The target is a phage protein from Lactococcus: MTPKQKLLNDIKEGMTNGSVTLSVDIVIPDMPRKETVINHRDNFLVKHDYYEKAYDDSLRLLTNSEIRIASYRIGTNYVEVPE

The starting antibody Fv, with heavy (HC) and light (LC) chains each numbered sequentially: VH: DVQLQESGPSLVKPSQTLSLTCSVTGDEFNVMPKSWIRKFPGNRLEYMGYVNLQGKAYYNPSLKSRISITRDTSKNQYYLDLNSVTTEDTATYYCANGLGTYWGQGTLVTVSA VL: DIVLTQSPATLSVTPGNSVSLSCRASQSVGNYLHWYQQKSHESPRLLIKAASTRASGIPSRFSGSGSGTDFTLSINSVETEDFGMYFCQQTYSDYVTFGGGTKLEIK

Computed backbone of the complex, before any changes:
Amino acid sequence: MTPKQKLLNDIKEGMTNGSVTLSVDIVIPDMPRKETVINHRDNFLVKHDYYEKAYDDSLRLLTNSEIRIASYRIGTNYVEVPE
Amino acid sequence: DVQLQESGPSLVKPSQTLSLTCSVTGDEFNVMPKSWIRKFPGNRLEYMGYVNLQGKAYYNPSLKSRISITRDTSKNQYYLDLNSVTTEDTATYYCANGLGTYWGQGTLVTVSA
Amino acid sequence: DIVLTQSPATLSVTPGNSVSLSCRASQSVGNYLHWYQQKSHESPRLLIKAASTRASGIPSRFSGSGSGTDFTLSINSVETEDFGMYFCQQTYSDYVTFGGGTKLEIK
């Protein structure tokens, strides 16, 4: 299962198991600190569809592969994404 | 491709607020910080500030009392407001994607009575 | 604030010769030091990111070196299109700063 497939599946599971927040940590190469983007469950479907369109199977941005999702948390489930 | 375009007035009177808009095209609006930078006569660059992916802004301390950088993600636009301008604010203003990765073409703003 | 000091302020060179431009930071910025070129009537463009990595489309005659506080931009065999302003920038701090610039001009 690719990192992208796992993220998309985890968001879908979060919709059904009552998870409240999705927190995504993004590496931007010209910054020393990761950027964290937090979404509440009302946005889970929108973010699912966005990640499906905008990222490759390794969770690197299609328009700039130096930008990647390094980790995410949904509910109590924390996942590190391999480089 | 990411494209950035500044828009707003070219002439502002002292004591007024300078308001500029940056329109971003391409699919990178919500995946990179968005910056404002200005170039003074005499070729000095000043980084004015940026807004991050969560919408938090970071400002040059010398401008902090009179600068505001905001965004509207539904319009793919972000904005500069600079209050209480003086002739020393005459500069070419650039919007930039990331912390300076891609730049707009710039807009000259003259502050004059 | 992290102050970036560029030297020399002006560098006159005959095309074909090589030059080095200096940027010194008032405190360590690791490798979060970037170089930009701005020609007359153009927007700045990124040359070197993270001290030593050429940006896409930048000719190999441009190279960057250094880390921490002392950084160098080198241009081998300067061409006529290279004349203009060169700026360093640090992004180590959330309070991003630029150096004062070096003007590269024809001798």

All structures and binding changes here are computed predictions, not laboratory observations.

## Design 1

HC V31, in CDR-H1, rests against target L61. Is binding tighter or looser after HC V31L?

Prediction: Looser, so the parent sequence, the best so far, is kept. The variant has no reliable modelled pose, but leucine's extra carbon may crowd this spot.

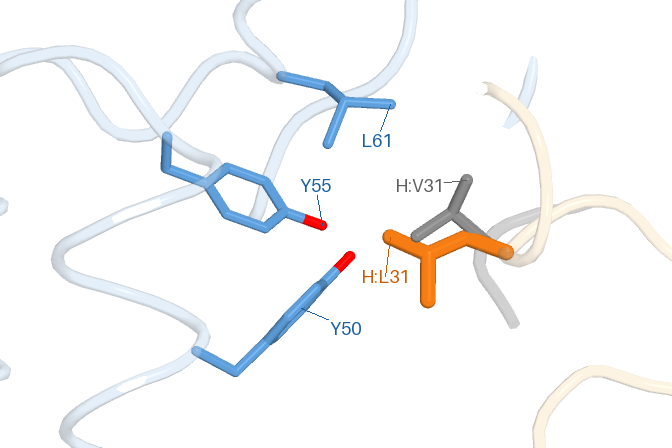
HC V31L near target Y50, Y55 and L61, with the old side chain gray, the new one orange and target residues blue. The close-ups each come from a single predicted structure, whose polar contacts are dashed; the text counts only contacts that most of the models share.

## Design 2

Framework residue LC K49 forms a salt bridge with target E66. Does LC K49L bind more tightly or more loosely than the parent sequence?

Prediction: More loosely, and lysine stays. The new contacts are uncertain, but leucine cannot pair with a carboxylate and probably leaves that charge uncompensated.

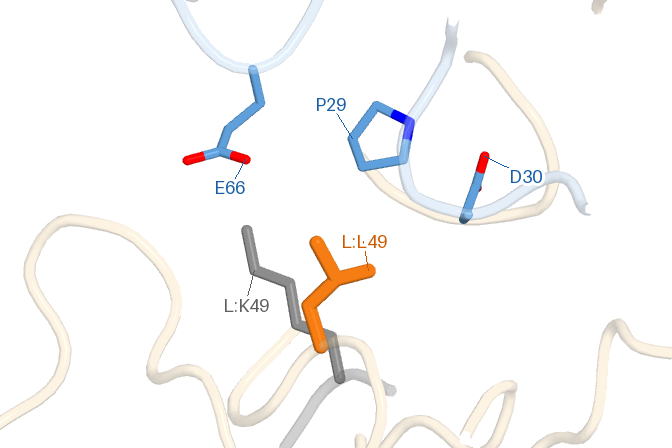
LC K49L beside target P29, D30 and E66.

## Design 3

HC E28 in CDR-H1 hydrogen-bonds to target T63, and HC L99 in CDR-H3 touches target M31. Claim: a variant with HC E28P and HC L99F binds about as well as the parent sequence. True or false?

Prediction: False; it binds better, and both edits are carried forward. HC P28 makes no lasting contact, while HC F99 lies against target D30 and M31. HC F29 gains packing with target Y50, A54 and T63, although HC P33 eases away from target I28. Proline may shape the loop to present its aromatic neighbour, and the new ring may cover more surface, but neither edit can be credited alone.

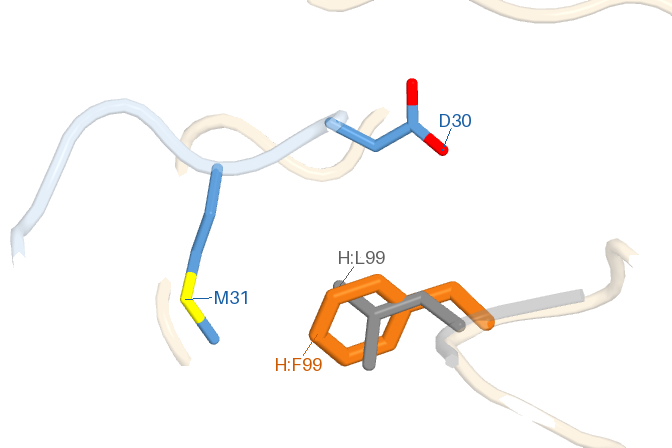
HC L99F beside target D30 and M31.

## Design 4

HC T101, in CDR-H3, just grazes target D30. Say whether HC T101N raises binding.

Prediction: It doesn't; binding is about level, and the parent sequence stands. Asparagine also only brushes target D30, so one small neutral polar group seems as good as the other.

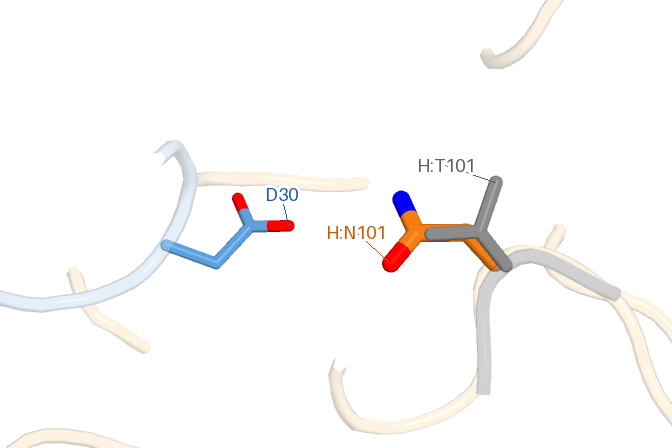
HC T101N near target D30.

## Design 5

HC V31 contacts target L61 and I67, while HC Q54 in CDR-H2 hydrogen-bonds to the backbone of target I38. Do HC V31S and HC Q54L together affect binding?

Prediction: They seem to: binding weakens, and neither is kept. No dependable pose emerges. Serine offers less nonpolar surface and leucine's side chain cannot hydrogen-bond, so either edit could be responsible.

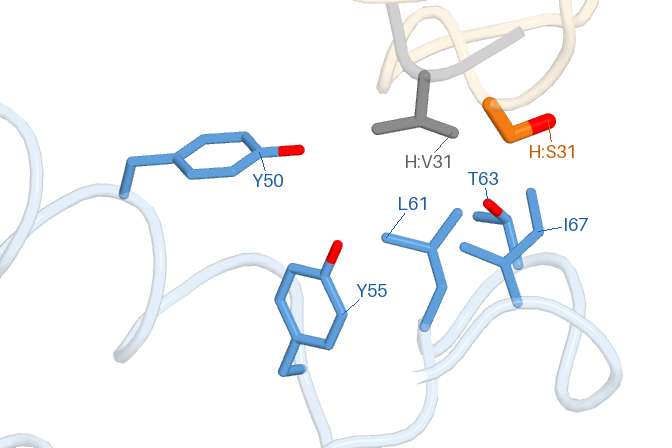
HC V31S among target Y50, Y55, L61, T63 and I67.

## Design 6

HC P33, in CDR-H1, lightly touches target I28 and M31. Is HC P33V likely to strengthen binding?

Prediction: No, it probably weakens it, and proline stays. Valine holds no steady contact, and HC Q54 trades its hydrogen bond to target I38 for packing against target V37. Proline's rigidity may help position the surrounding loops.

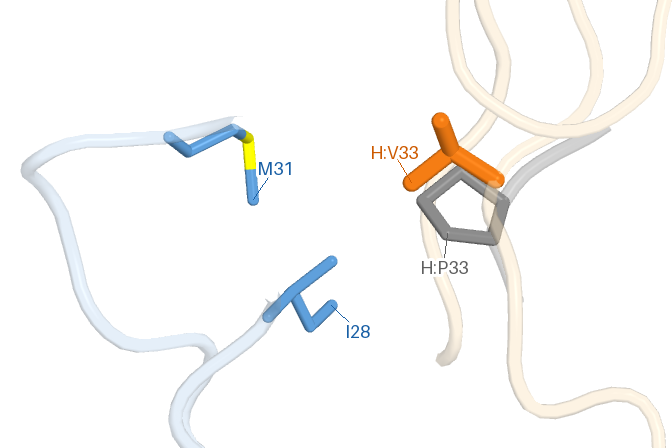
HC P33V near target I28 and M31.

## Design 7

The ring of HC F99 covers target D30 and M31. Is binding tighter or looser after HC F99M?

Prediction: Looser, so phenylalanine remains. The variant cannot be placed with confidence. Methionine is also hydrophobic, which suggests that the flat, rigid shape of the ring matters.

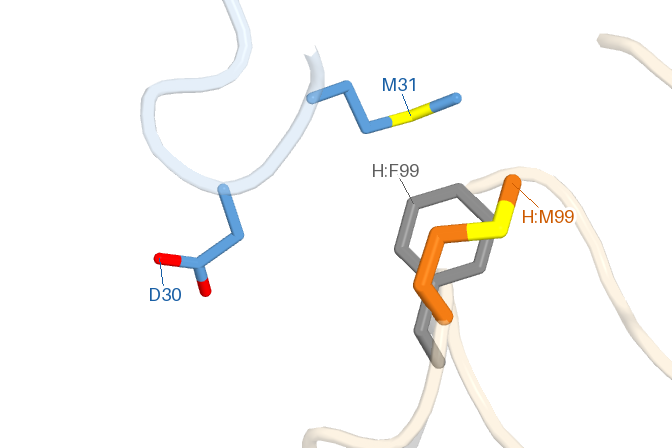
HC F99M beside target D30 and M31.

## Design 8

LC Y32, in CDR-L1, lies along target loop residues D30, M31 and P32. Does LC Y32R bind more tightly or more loosely than the parent sequence?

Prediction: Far more loosely, and the edit is dropped. With no trustworthy pose, the reason is tentative: a positive charge near target D30 probably cannot replace an aromatic face against methionine and proline.

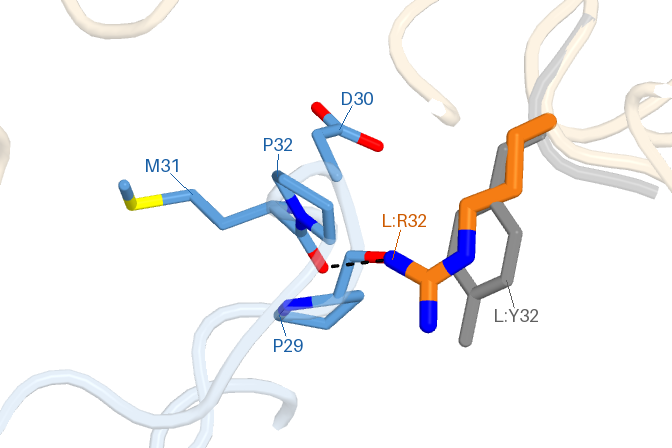
LC Y32R alongside target P29, D30, M31 and P32.

## Design 9

HC P33 skims target I28 and M31, and HC F99 sits against target D30 and M31. Claim: combining HC P33F with HC F99L leaves binding about equal. True or false?

Prediction: False; the variant binds far worse and is set aside. Its contacts are unresolved. A bulky ring may not fit at HC position 33, while leucine gives up aromatic surface in CDR-H3; the two effects cannot be separated.

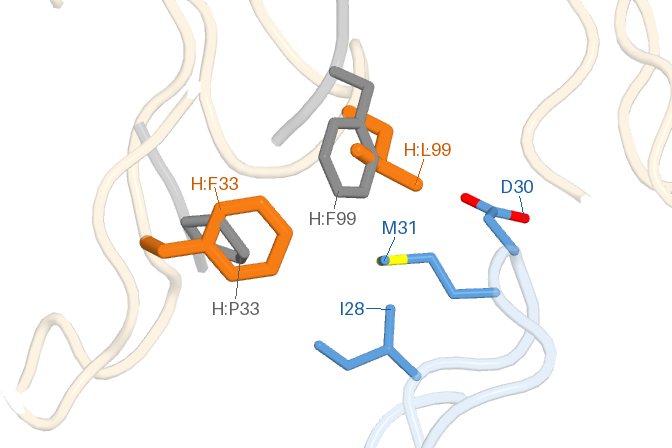
HC P33F and HC F99L near target I28, D30 and M31.

## Design 10

HC L53 in CDR-H2 nestles against target I28, E35 and V37, while HC F99 meets target D30 and M31. Say whether HC L53I with HC F99Q raises binding.

Prediction: It doesn't; the pair lowers it sharply and is discarded. No convincing pose is found. Isoleucine branches closer to the backbone and may fit the target strand poorly, while glutamine puts a polar amide where a ring packs in the parent sequence.

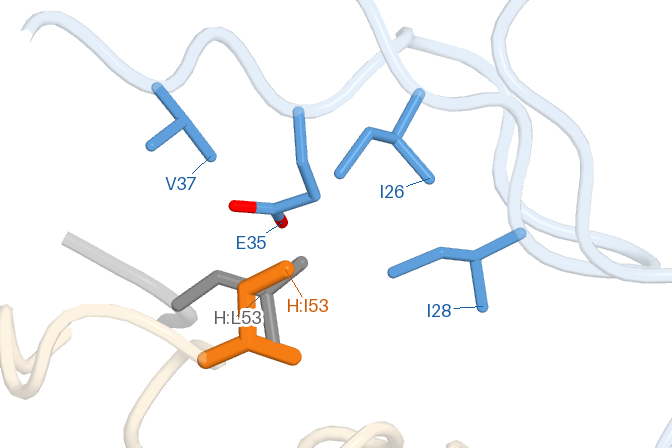
HC L53I among target I26, I28, E35 and V37.

## Design 11

LC D94, in CDR-L3, leans on target R33 and forms a salt bridge with it. Does LC D94A affect binding?

Prediction: It seems to: binding improves, and the edit joins the parent sequence. Alanine scarcely reaches target R33, so the contacts do not explain the gain. Possibly the salt bridge fails to repay the cost of stripping water from the aspartate.

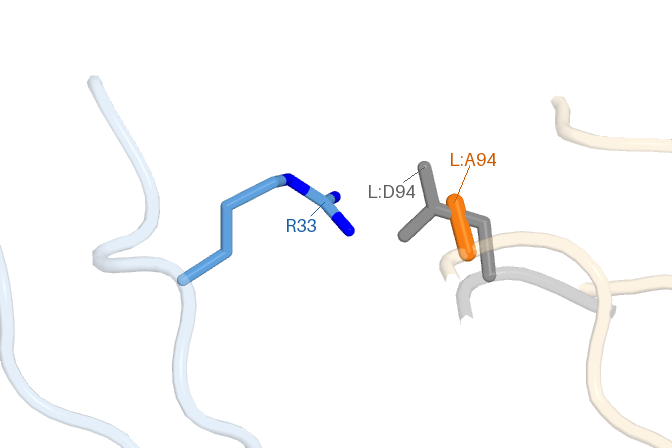
LC D94A beside target R33.

## Design 12

HC F29, in CDR-H1, packs among target Y50, A54, L61 and T63, and its backbone hydrogen-bonds to target Y50. Is HC F29N likely to strengthen binding?

Prediction: No, it probably weakens it, so the ring is retained. Asparagine keeps only the packing with target Y50 and loses the hydrogen bond. It appears too small and polar for this largely nonpolar patch.

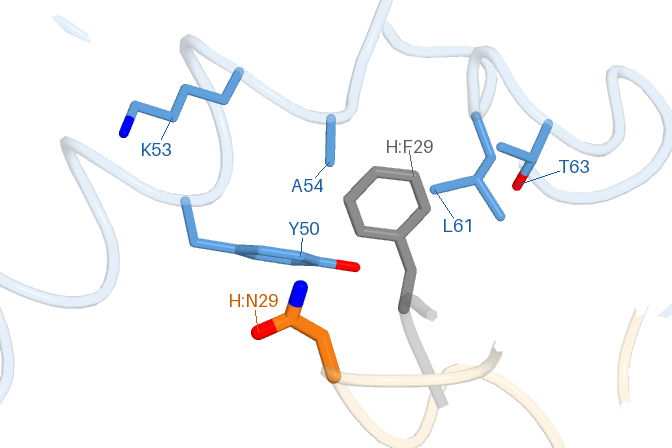
HC F29N among target Y50, K53, A54, L61 and T63.

## Design 13

LC V96, in CDR-L3, has no consistent contact with the target. Is binding tighter or looser after LC V96P?

Prediction: Looser, and valine stays. Proline makes no steady contact either, though the backbone of LC S93 gains a hydrogen bond to target R33. These contacts leave the loss unexplained; proline may strain the loop.

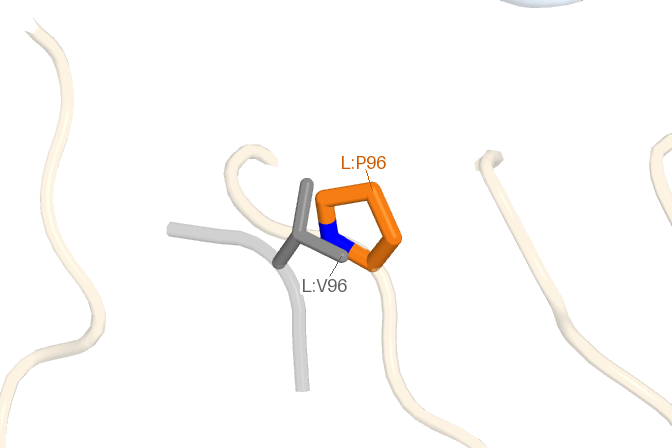
LC V96P, with no target residue close enough to draw.

## Design 14

In CDR-H2, HC Y50 brushes target M31, R33 and E35, and HC L53 presses on target E35 and V37. Does HC Y50D with HC L53V give tighter or looser binding than the parent sequence?

Prediction: Looser, and neither edit is adopted. Aspartate has no stable contact, and valine only grazes target V37. HC Y58 picks up target R33, but HC V31 loses target L61. Shorter side chains probably loosen the packing, and aspartate may also repel target E35.

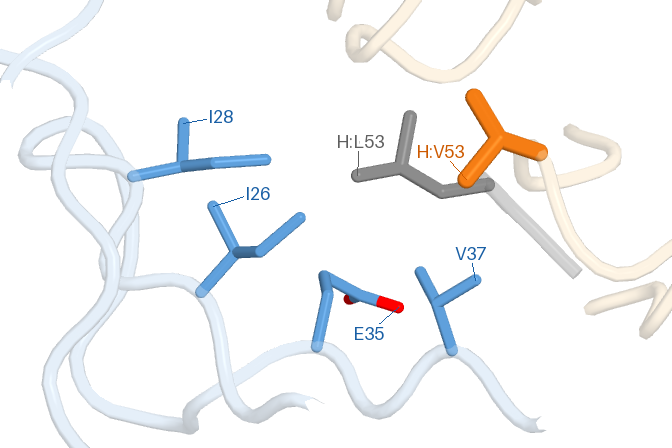
HC L53V among target I26, I28, E35 and V37.

## Design 15

HC T101 makes only glancing contact with target D30. Claim: the HC T101R variant and the parent sequence bind about equally. True or false?

Prediction: False; the variant binds far better and becomes the parent sequence. Arginine forms salt bridges with target D30 and E66, although HC M32 loses contact with target I28. Since asparagine changes little here, the gain probably comes from positive charge combined with a long reach.

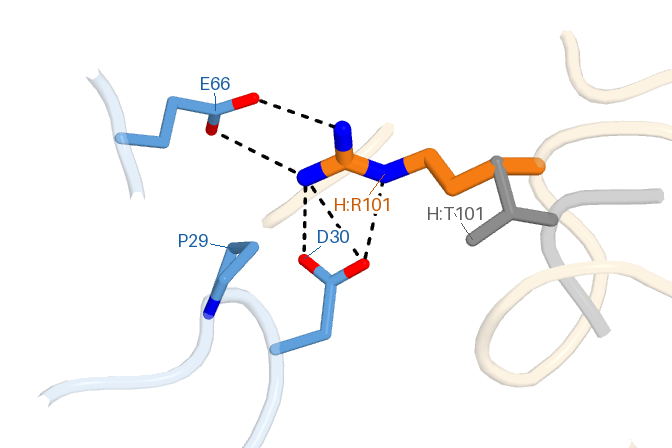
HC T101R near target P29, D30 and E66.

## Design 16

HC Y50 now just reaches target M31, while HC F99 rests on target D30 and M31. Say whether HC Y50N with HC F99L raises binding.

Prediction: It doesn't; the pair lowers it, and the parent sequence stands. Asparagine makes no lasting contact, and leucine only skims target D30 and M31. LC T91 gains packing with target D30, while LC Y92 loses target P32. Removing either aromatic ring could account for the decline.

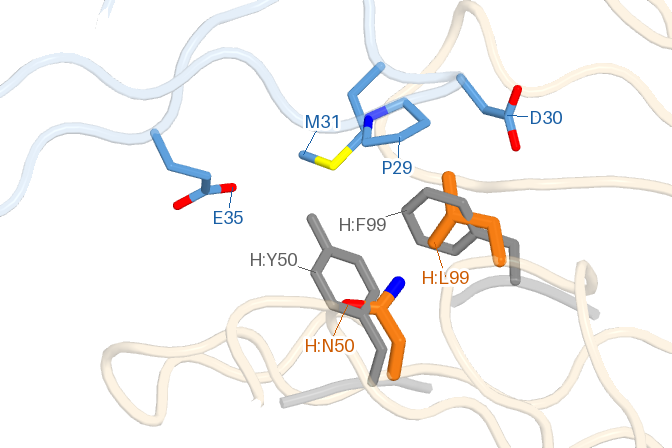
HC Y50N and HC F99L near target P29, D30, M31 and E35.

## The resulting binder

The best design carries HC E28P, HC L99F, HC T101R and LC D94A: VH: DVQLQESGPSLVKPSQTLSLTCSVTGDPFNVMPKSWIRKFPGNRLEYMGYVNLQGKAYYNPSLKSRISITRDTSKNQYYLDLNSVTTEDTATYYCANGFGRYWGQGTLVTVSA VL: DIVLTQSPATLSVTPGNSVSLSCRASQSVGNYLHWYQQKSHESPRLLIKAASTRASGIPSRFSGSGSGTDFTLSINSVETEDFGMYFCQQTYSAYVTFGGGTKLEIK

It is predicted to bind far better than the starting antibody, with moderate confidence in the modelled interface.

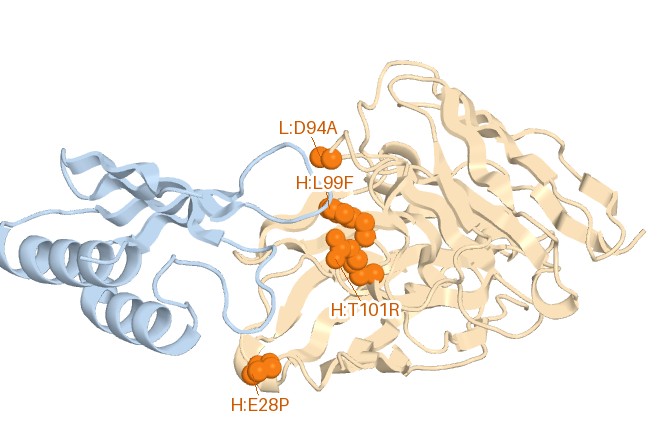
The whole final complex, with the target pale blue, the binder pale orange and side chains that differ from the start as orange spheres.

## What this target wants

The predictions favor aromatic packing and well-placed positive charge around the target loop from D30 to R33. HC F99 and LC Y32 supply the rings, HC R101 pairs with target D30 and E66, and LC K49 also meets target E66. LC T91 and LC Y92 add hydrogen bonds to the loop. Charge pairing is not always favored: opposite target R33, LC position 94 does better with alanine than aspartate.

Elsewhere, the predictions favor a large hydrophobic ring at HC F29, against target A54, L61 and T63, and a compact nonpolar residue at HC V31. Along the target strand from E35 to I38, HC L53 provides packing while HC N52 and HC Q54 provide hydrogen bonds, though none of these three is tested alone.

The predictions argue against replacing the interface rings with smaller, polar or charged side chains, enlarging HC V31 or making LC K49 nonpolar. They also favor keeping HC P33 and LC V96, which touch the target little or not at all but may hold their loops in shape.